User: The target is an HU family DNA-binding protein from a Bacteroidales bacterium.

Target sequence: MTNEDFVNTLSQQLNLEPSKTLELLTATVNIINEKINEGARISVDDFGIFDTEKKPEYIFVEQKSQQQFLVPPEITVVFKPDSAFIEKIKEKAR

Starting minibinder: SEEELEKIAKEAFDYLFSVAEDASEEGKPVGKAFAKLPKDDGALFMRILRAGIEILIDEYLKENQ

In silico complex, binder last:
């Protein structure tokens, strides 16, 4: 599924213009990122948990030149679906 | 295969997240129409996330039938 196909389908379900849908989606992701950067853990009843995975900063030493590179830490958002949400998906998969 | 469904849900979220990031990178300022977002913790945003993830899961399930 392409990004365009996904946005169009979501727009139909929300009864919104595709550009409006994309704005809402982007705003949602920005809010999640903002809360995660504050160290918050987002829990949504009957849906799941949005948490973080943090890679520590480290120094890479190039063997040939002995040069040192600083690799910055990386933070990613991880979705952990709730059992209630999984049960809903099972019902659809029948 | 509950474990498989969990994996699919996580992949759907990753895809949804990437779509939003691609839109932001293409230079569109996010949400001037959203400058006054509801102060309630995103009942609207959660509906958007649920709908989007369900769409992606439904598409995956179709392909595996």
């Amino acid at each position: 599924m392409t990004n365009e196909d996904f946005v169009n389908t979501l727009s139909q379900q929300l009864n919104l213009e595709p550009s409006k849908t994309l704005e809402l989606l982007t705003a949602t992701v920005n809010i999640i990122n903002e809360k995660i950067n504050e160290g918050a853990r987002i829990s949504v009843d009957d849906f799941g948990i949005f948490d973080t995975e943090k890679k520590p900063e480290y120094i890479f030493v190039e063997q040939k030149s002995q040069q040192q590179f600083l690799v910055p830490p990386e933070i990613t958002v991880v979705f952990k679906p709730d059992s209630a949400f999984i049960e809903k998906i099972k019902e659809k998969a029948r | 295969s509950e474990e498989e469904l969990e994996k699919i849900a996580k992949e759907a979220f990753d895809y949804l997240f990437s779509v939003a990031e691609d839109a932001s990178e293409e230079g569109k300022p996010v949400g001037k129409a959203f400058a006054k977002l509801p102060k309630d913790d995103g009942a609207l945003f959660m509906r958007i996330l649920r709908a989007g993830i369900e769409i992606l899961i439904d598409e995956y399930l179709k392909e595996n039938q």

Reply: All structures and binding effects here are computed estimates, untested by experiment.

User: What happens with the binder changes L to Y at position 5 and A to L at position 51?

Reply: The modelled interface improves, making this the baseline. In the binder's first helix, Y5 keeps leucine's contacts with target I86, I89 and K90 and adds A93. In its third, L51 reaches target L14. Either larger side chain may help by burying more surface.

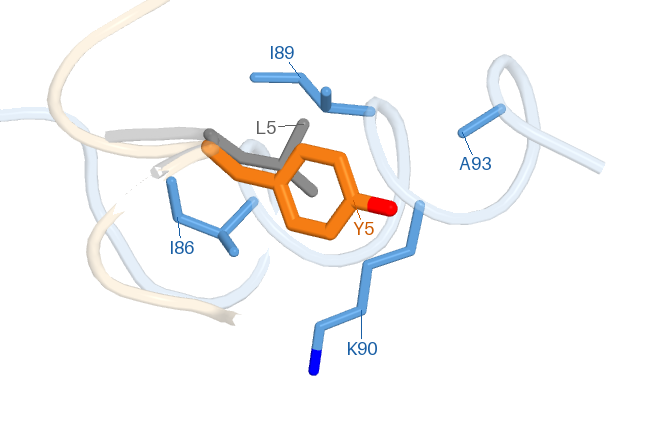
L to Y at position 5 beside target I86, I89, K90 and A93, with the old side chain gray, the new orange and target residues blue. Only one of the repeated predictions is pictured each time, with dashes for its possible hydrogen bonds; a bond that most other predictions lack is treated as absent in the text.

User: Next, Y to L at position 5, F to P at 13, F to W at 34 and R to K at 50?

Reply: This is expected to be a weaker binder, and it has no reliable pose. Proline may disrupt the first helix where binder F13 lay against target F50 and F79, though any of the changes could contribute.

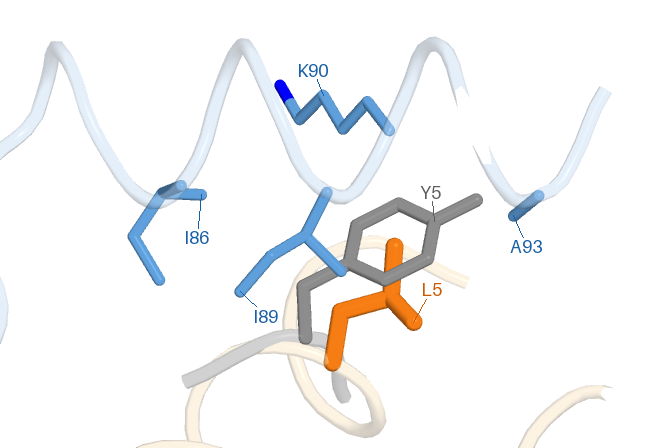
Y to L at position 5, with target I86, I89, K90 and A93.

User: And F to Y at position 34 alone?

Reply: The modelled interface holds about level, so the baseline stays. The second-helix ring loses its contact with target I31, which appears dispensable.

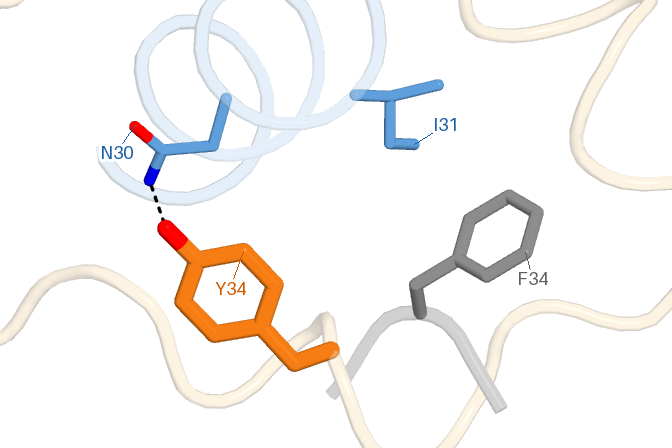
F to Y at position 34, with target N30 and I31.

User: What about Y to F at position 15, I to V at 48, G to Q at 52 and Q to P at 65?

Reply: The modelled interface deteriorates, with no dependable placement. Binder Q52 might crowd target F6 and L10, and V48 might reach target L14, L24 and L25 less well, but neither is isolated.

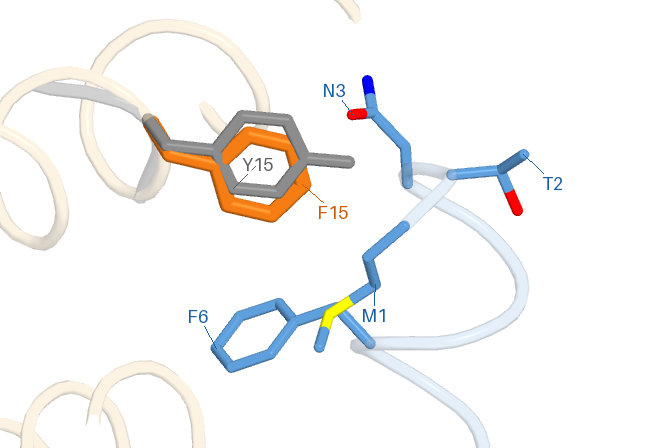
Y to F at position 15, with target M1, T2, N3 and F6.

User: E to D at position 2 and F to W at 17?

Reply: A stronger binder is expected, and both enter the baseline. Binder D2 retains the salt bridge to target K90 and no longer sits close to the like-charged target E87. Binder W17 lays a broader ring against the same target V29, I32, N33 and V77. Either could explain the gain.

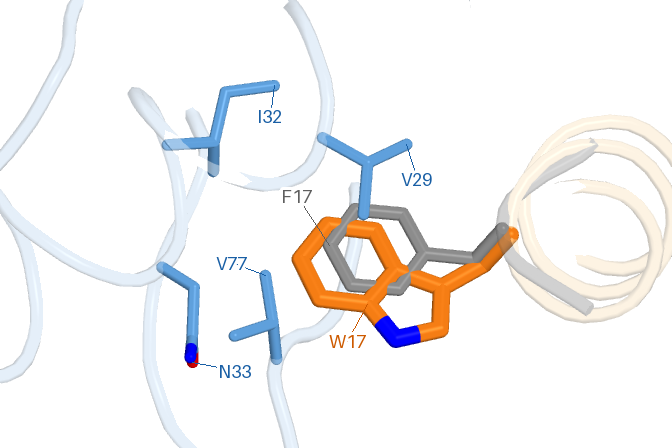
F to W at position 17, with target V29, I32, N33 and V77.

User: How do A to L at position 9 and I to D at 55 fare?

Reply: The modelled interface deteriorates. Binder L9 extends beyond target P81 to F85, I86 and I89. Binder D55 hydrogen-bonds to target Q13 but gives up packing against F6, T9 and L10, a largely nonpolar patch that probably disfavors charge.

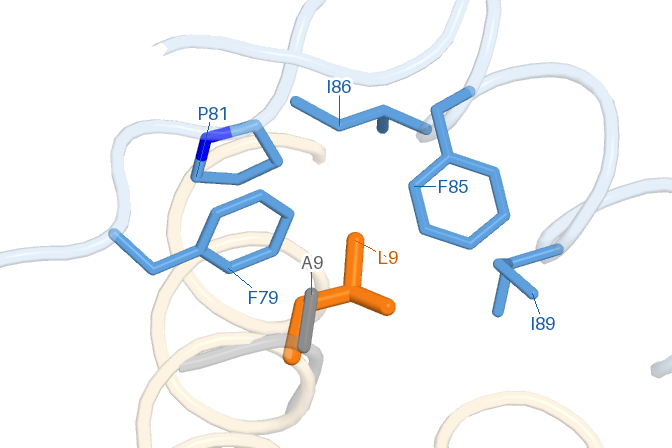
A to L at position 9, with target F79, P81, F85, I86 and I89.

User: Then A to F at position 9 with A to L at 33?

Reply: Expect a weaker binder. Binder F9 also reaches target F85, I86 and I89, while L33 loses alanine's contacts with target N30 and I31. Position 9 may prefer a small residue, although both enlargements come with other changes.

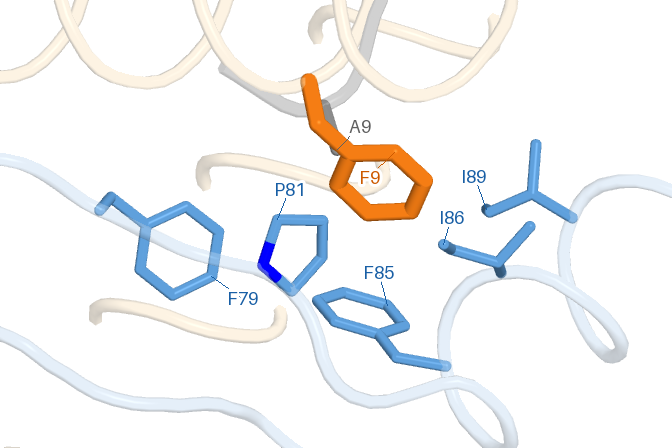
A to F at position 9, with target F79, P81, F85, I86 and I89.

User: P to M at position 29, V to Y at 30, R to Q at 47 and L to A at 56?

Reply: Predicted binding is about unchanged, and the baseline stands. In the binder's loop, Y30 loses target T26. Binder Q47 gains target L14, while A56 only grazes target F6. These effects may be small or may cancel.

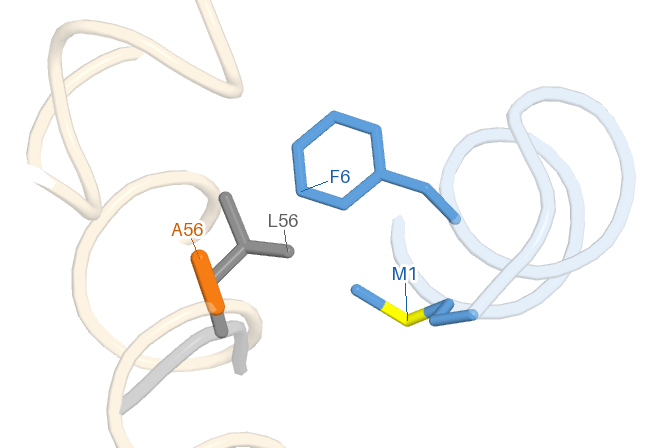
L to A at position 56, with target M1 and F6.

User: What of F to G at position 13, L to S at 16, L to I at 56 and I to T at 57?

Reply: The modelled interface deteriorates sharply. Binder G13 loses target F50, V77 and V78, S16 loses target F6 and L25, and T57 only brushes target F85 and I89. Stripping so much hydrophobic packing is the likely cause.

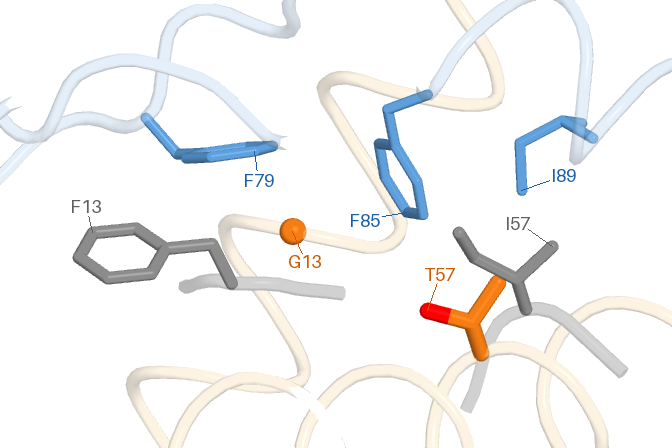
F to G at position 13 and I to T at 57, with target F79, F85 and I89 and the old binder overlaid on the new pose.

User: P to I at position 38 by itself?

Reply: The modelled interface is much the same, so the change is dropped. Binder I38 reaches target I31 from the second helix, but contacts with target L25 and T26 slip elsewhere.

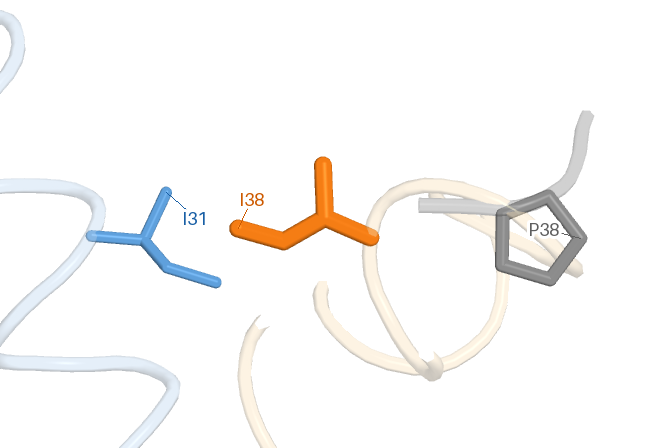
P to I at position 38, with target I31 and the old binder overlaid on the new pose.

User: And A to V at position 20, P to I at 38, I to F at 53 and E to D at 59?

Reply: This is expected to be a stronger binder and becomes the baseline. Binder V20 adds target L25, and F53 puts a ring where isoleucine met target F47, F79 and F85, plausibly suiting that aromatic cluster. Binder I38 touches target I31 and K35, while D59 stays against target M1. No single change can claim the credit.

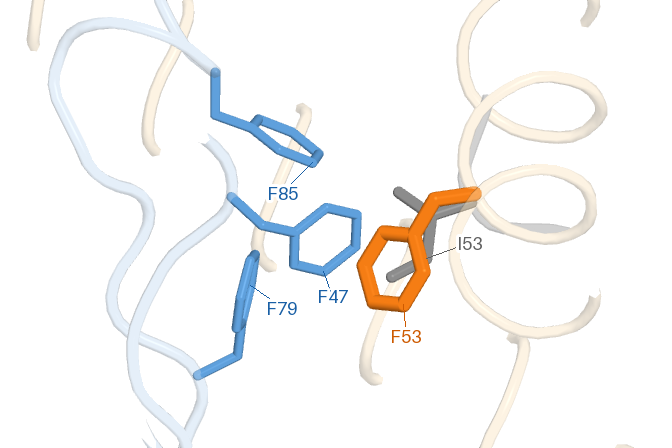
I to F at position 53, with target F47, F79 and F85.

User: L to Y at position 49, L to V at 51, D to P at 58 and E to Q at 63?

Reply: A much weaker binder is predicted. Binder Y49 hydrogen-bonds to target T28 but loses the hydrophobic I32, F47 and F50. Binder P58 forfeits the salt bridge to target K92 and may distort the third helix.

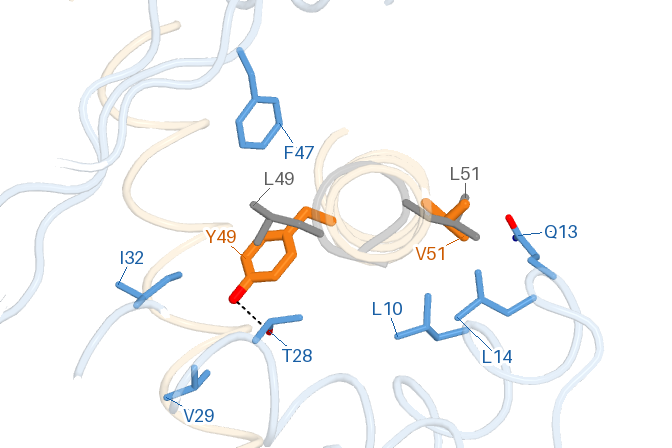
L to Y at position 49 and L to V at 51, with target L10, Q13, L14, T28, V29, I32 and F47.

User: What follows Y to V at position 5, Y to S at 15, G to Q at 31 and R to V at 47?

Reply: The modelled interface deteriorates severely, and no trustworthy pose emerges. Valine may be too short to replace binder Y5, and glutamine may disturb the loop where binder G31 made backbone hydrogen bonds to target T26 and N30. The cause remains uncertain.

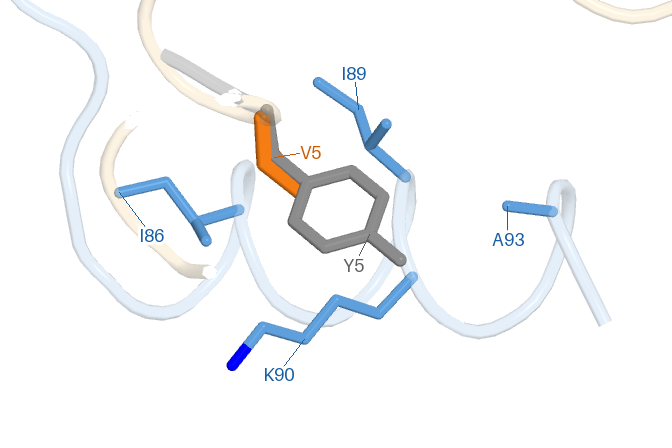
Y to V at position 5, with target I86, I89, K90 and A93.

User: A to M at position 33, F to D at 45, R to E at 50 and Q to R at 65?

Reply: The prediction is a weaker binder. Binder D45 abandons the ring's contacts with target A27, T28 and I31. Binder E50 loses arginine's hydrogen bond to the backbone of target D45 and brings negative charge toward an acidic loop. Both probably hurt.

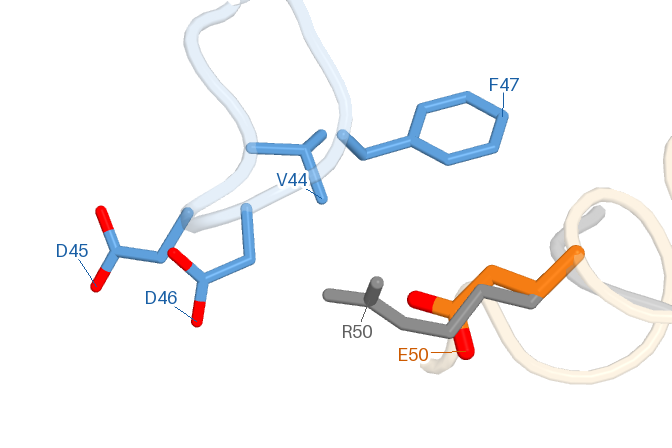
R to E at position 50, with target V44, D45, D46 and F47.

User: Just Y to N at position 15?

Reply: The modelled interface improves, and the baseline takes the change. Binder N15 makes no lasting contact, whereas tyrosine hydrogen-bonded to target M1, T2 and N3 and touched F6. Binder D59 now bonds to target M1's backbone, but the contacts don't fully explain the gain.

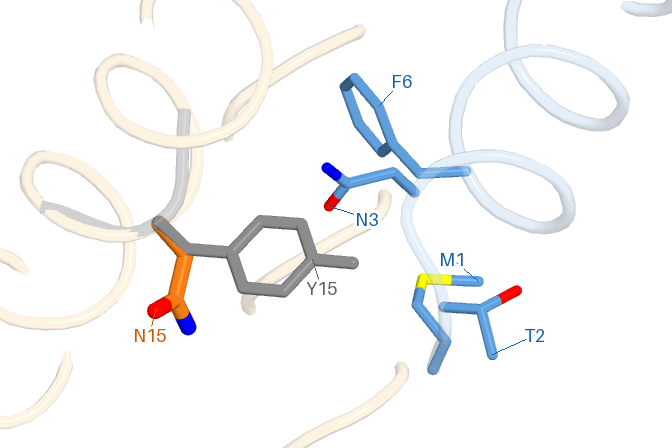
Y to N at position 15, with target M1, T2, N3 and F6.

User: F to Y at position 45 and L to I at 56?

Reply: This is expected to be a far weaker binder. Binder Y45 keeps target T28 but loses I32, perhaps because its hydroxyl fits poorly in nonpolar surroundings. Binder I56 still touches target F6, though its branching near the backbone could strain the helix.

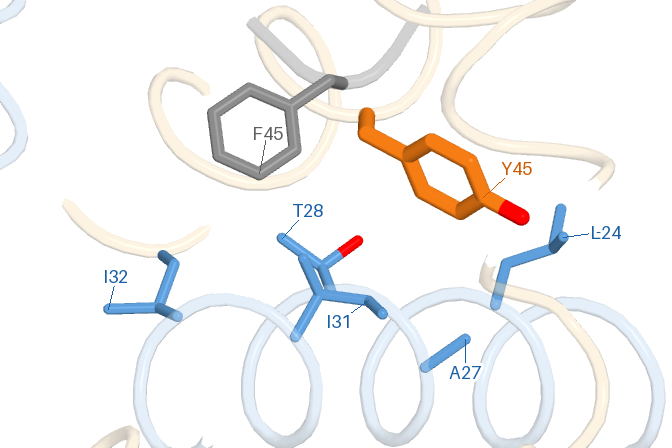
F to Y at position 45, with target L24, A27, T28, I31 and I32.

User: I to L at position 38 and L to M at 56?

Reply: The modelled interface improves, and both are kept. Binder L38 adds target A27 and T28 to L24 and I31, suggesting a closer fit along that helix. Flexible binder M56 keeps target F6 and may also contribute.

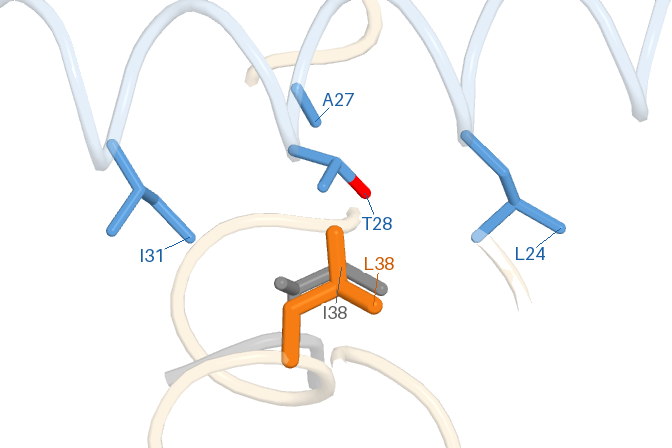
I to L at position 38, with target L24, A27, T28 and I31.

User: Which design is best overall, and what does this target want?

Reply: That last baseline is best, with a confidently modelled interface, and is expected to be a far stronger binder than the start.

Final sequence: SDEEYEKIAKEAFDNLWSVVEDASEEGKPVGKAFAKLLKDDGALFMRILRLGFEIMIDDYLKENQ

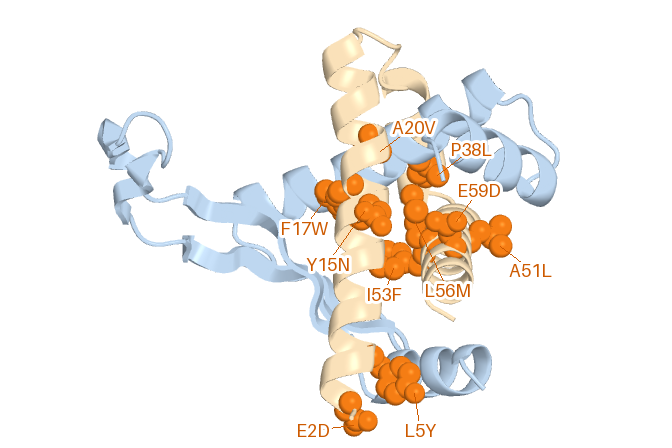
The final complex, with the target pale blue, the binder pale orange and side chains differing from the start as orange spheres.

The predictions favor broad hydrophobic coverage. Binder aromatics F13, W17 and F53, with L49, cover the surface around target I32, F47, F50 and F79. Binder Y5 and I57 meet target I89. Nonpolar binder L16, I48, L51, I55 and M56 cover target F6, L10, L14 and L25, while L38 and F45 meet target T28 and I31. At the edges, acidic binder D2 and D58 pair with target K90 and K92, and asparagine is preferred to tyrosine at binder position 15.

Judging from rounds with combined changes, the predictions disfavor bulk at binder positions 9 and 33, charge at 45 and 55, tyrosine at 45 and 49, isoleucine at 56, and proline at the helical positions 13 and 58.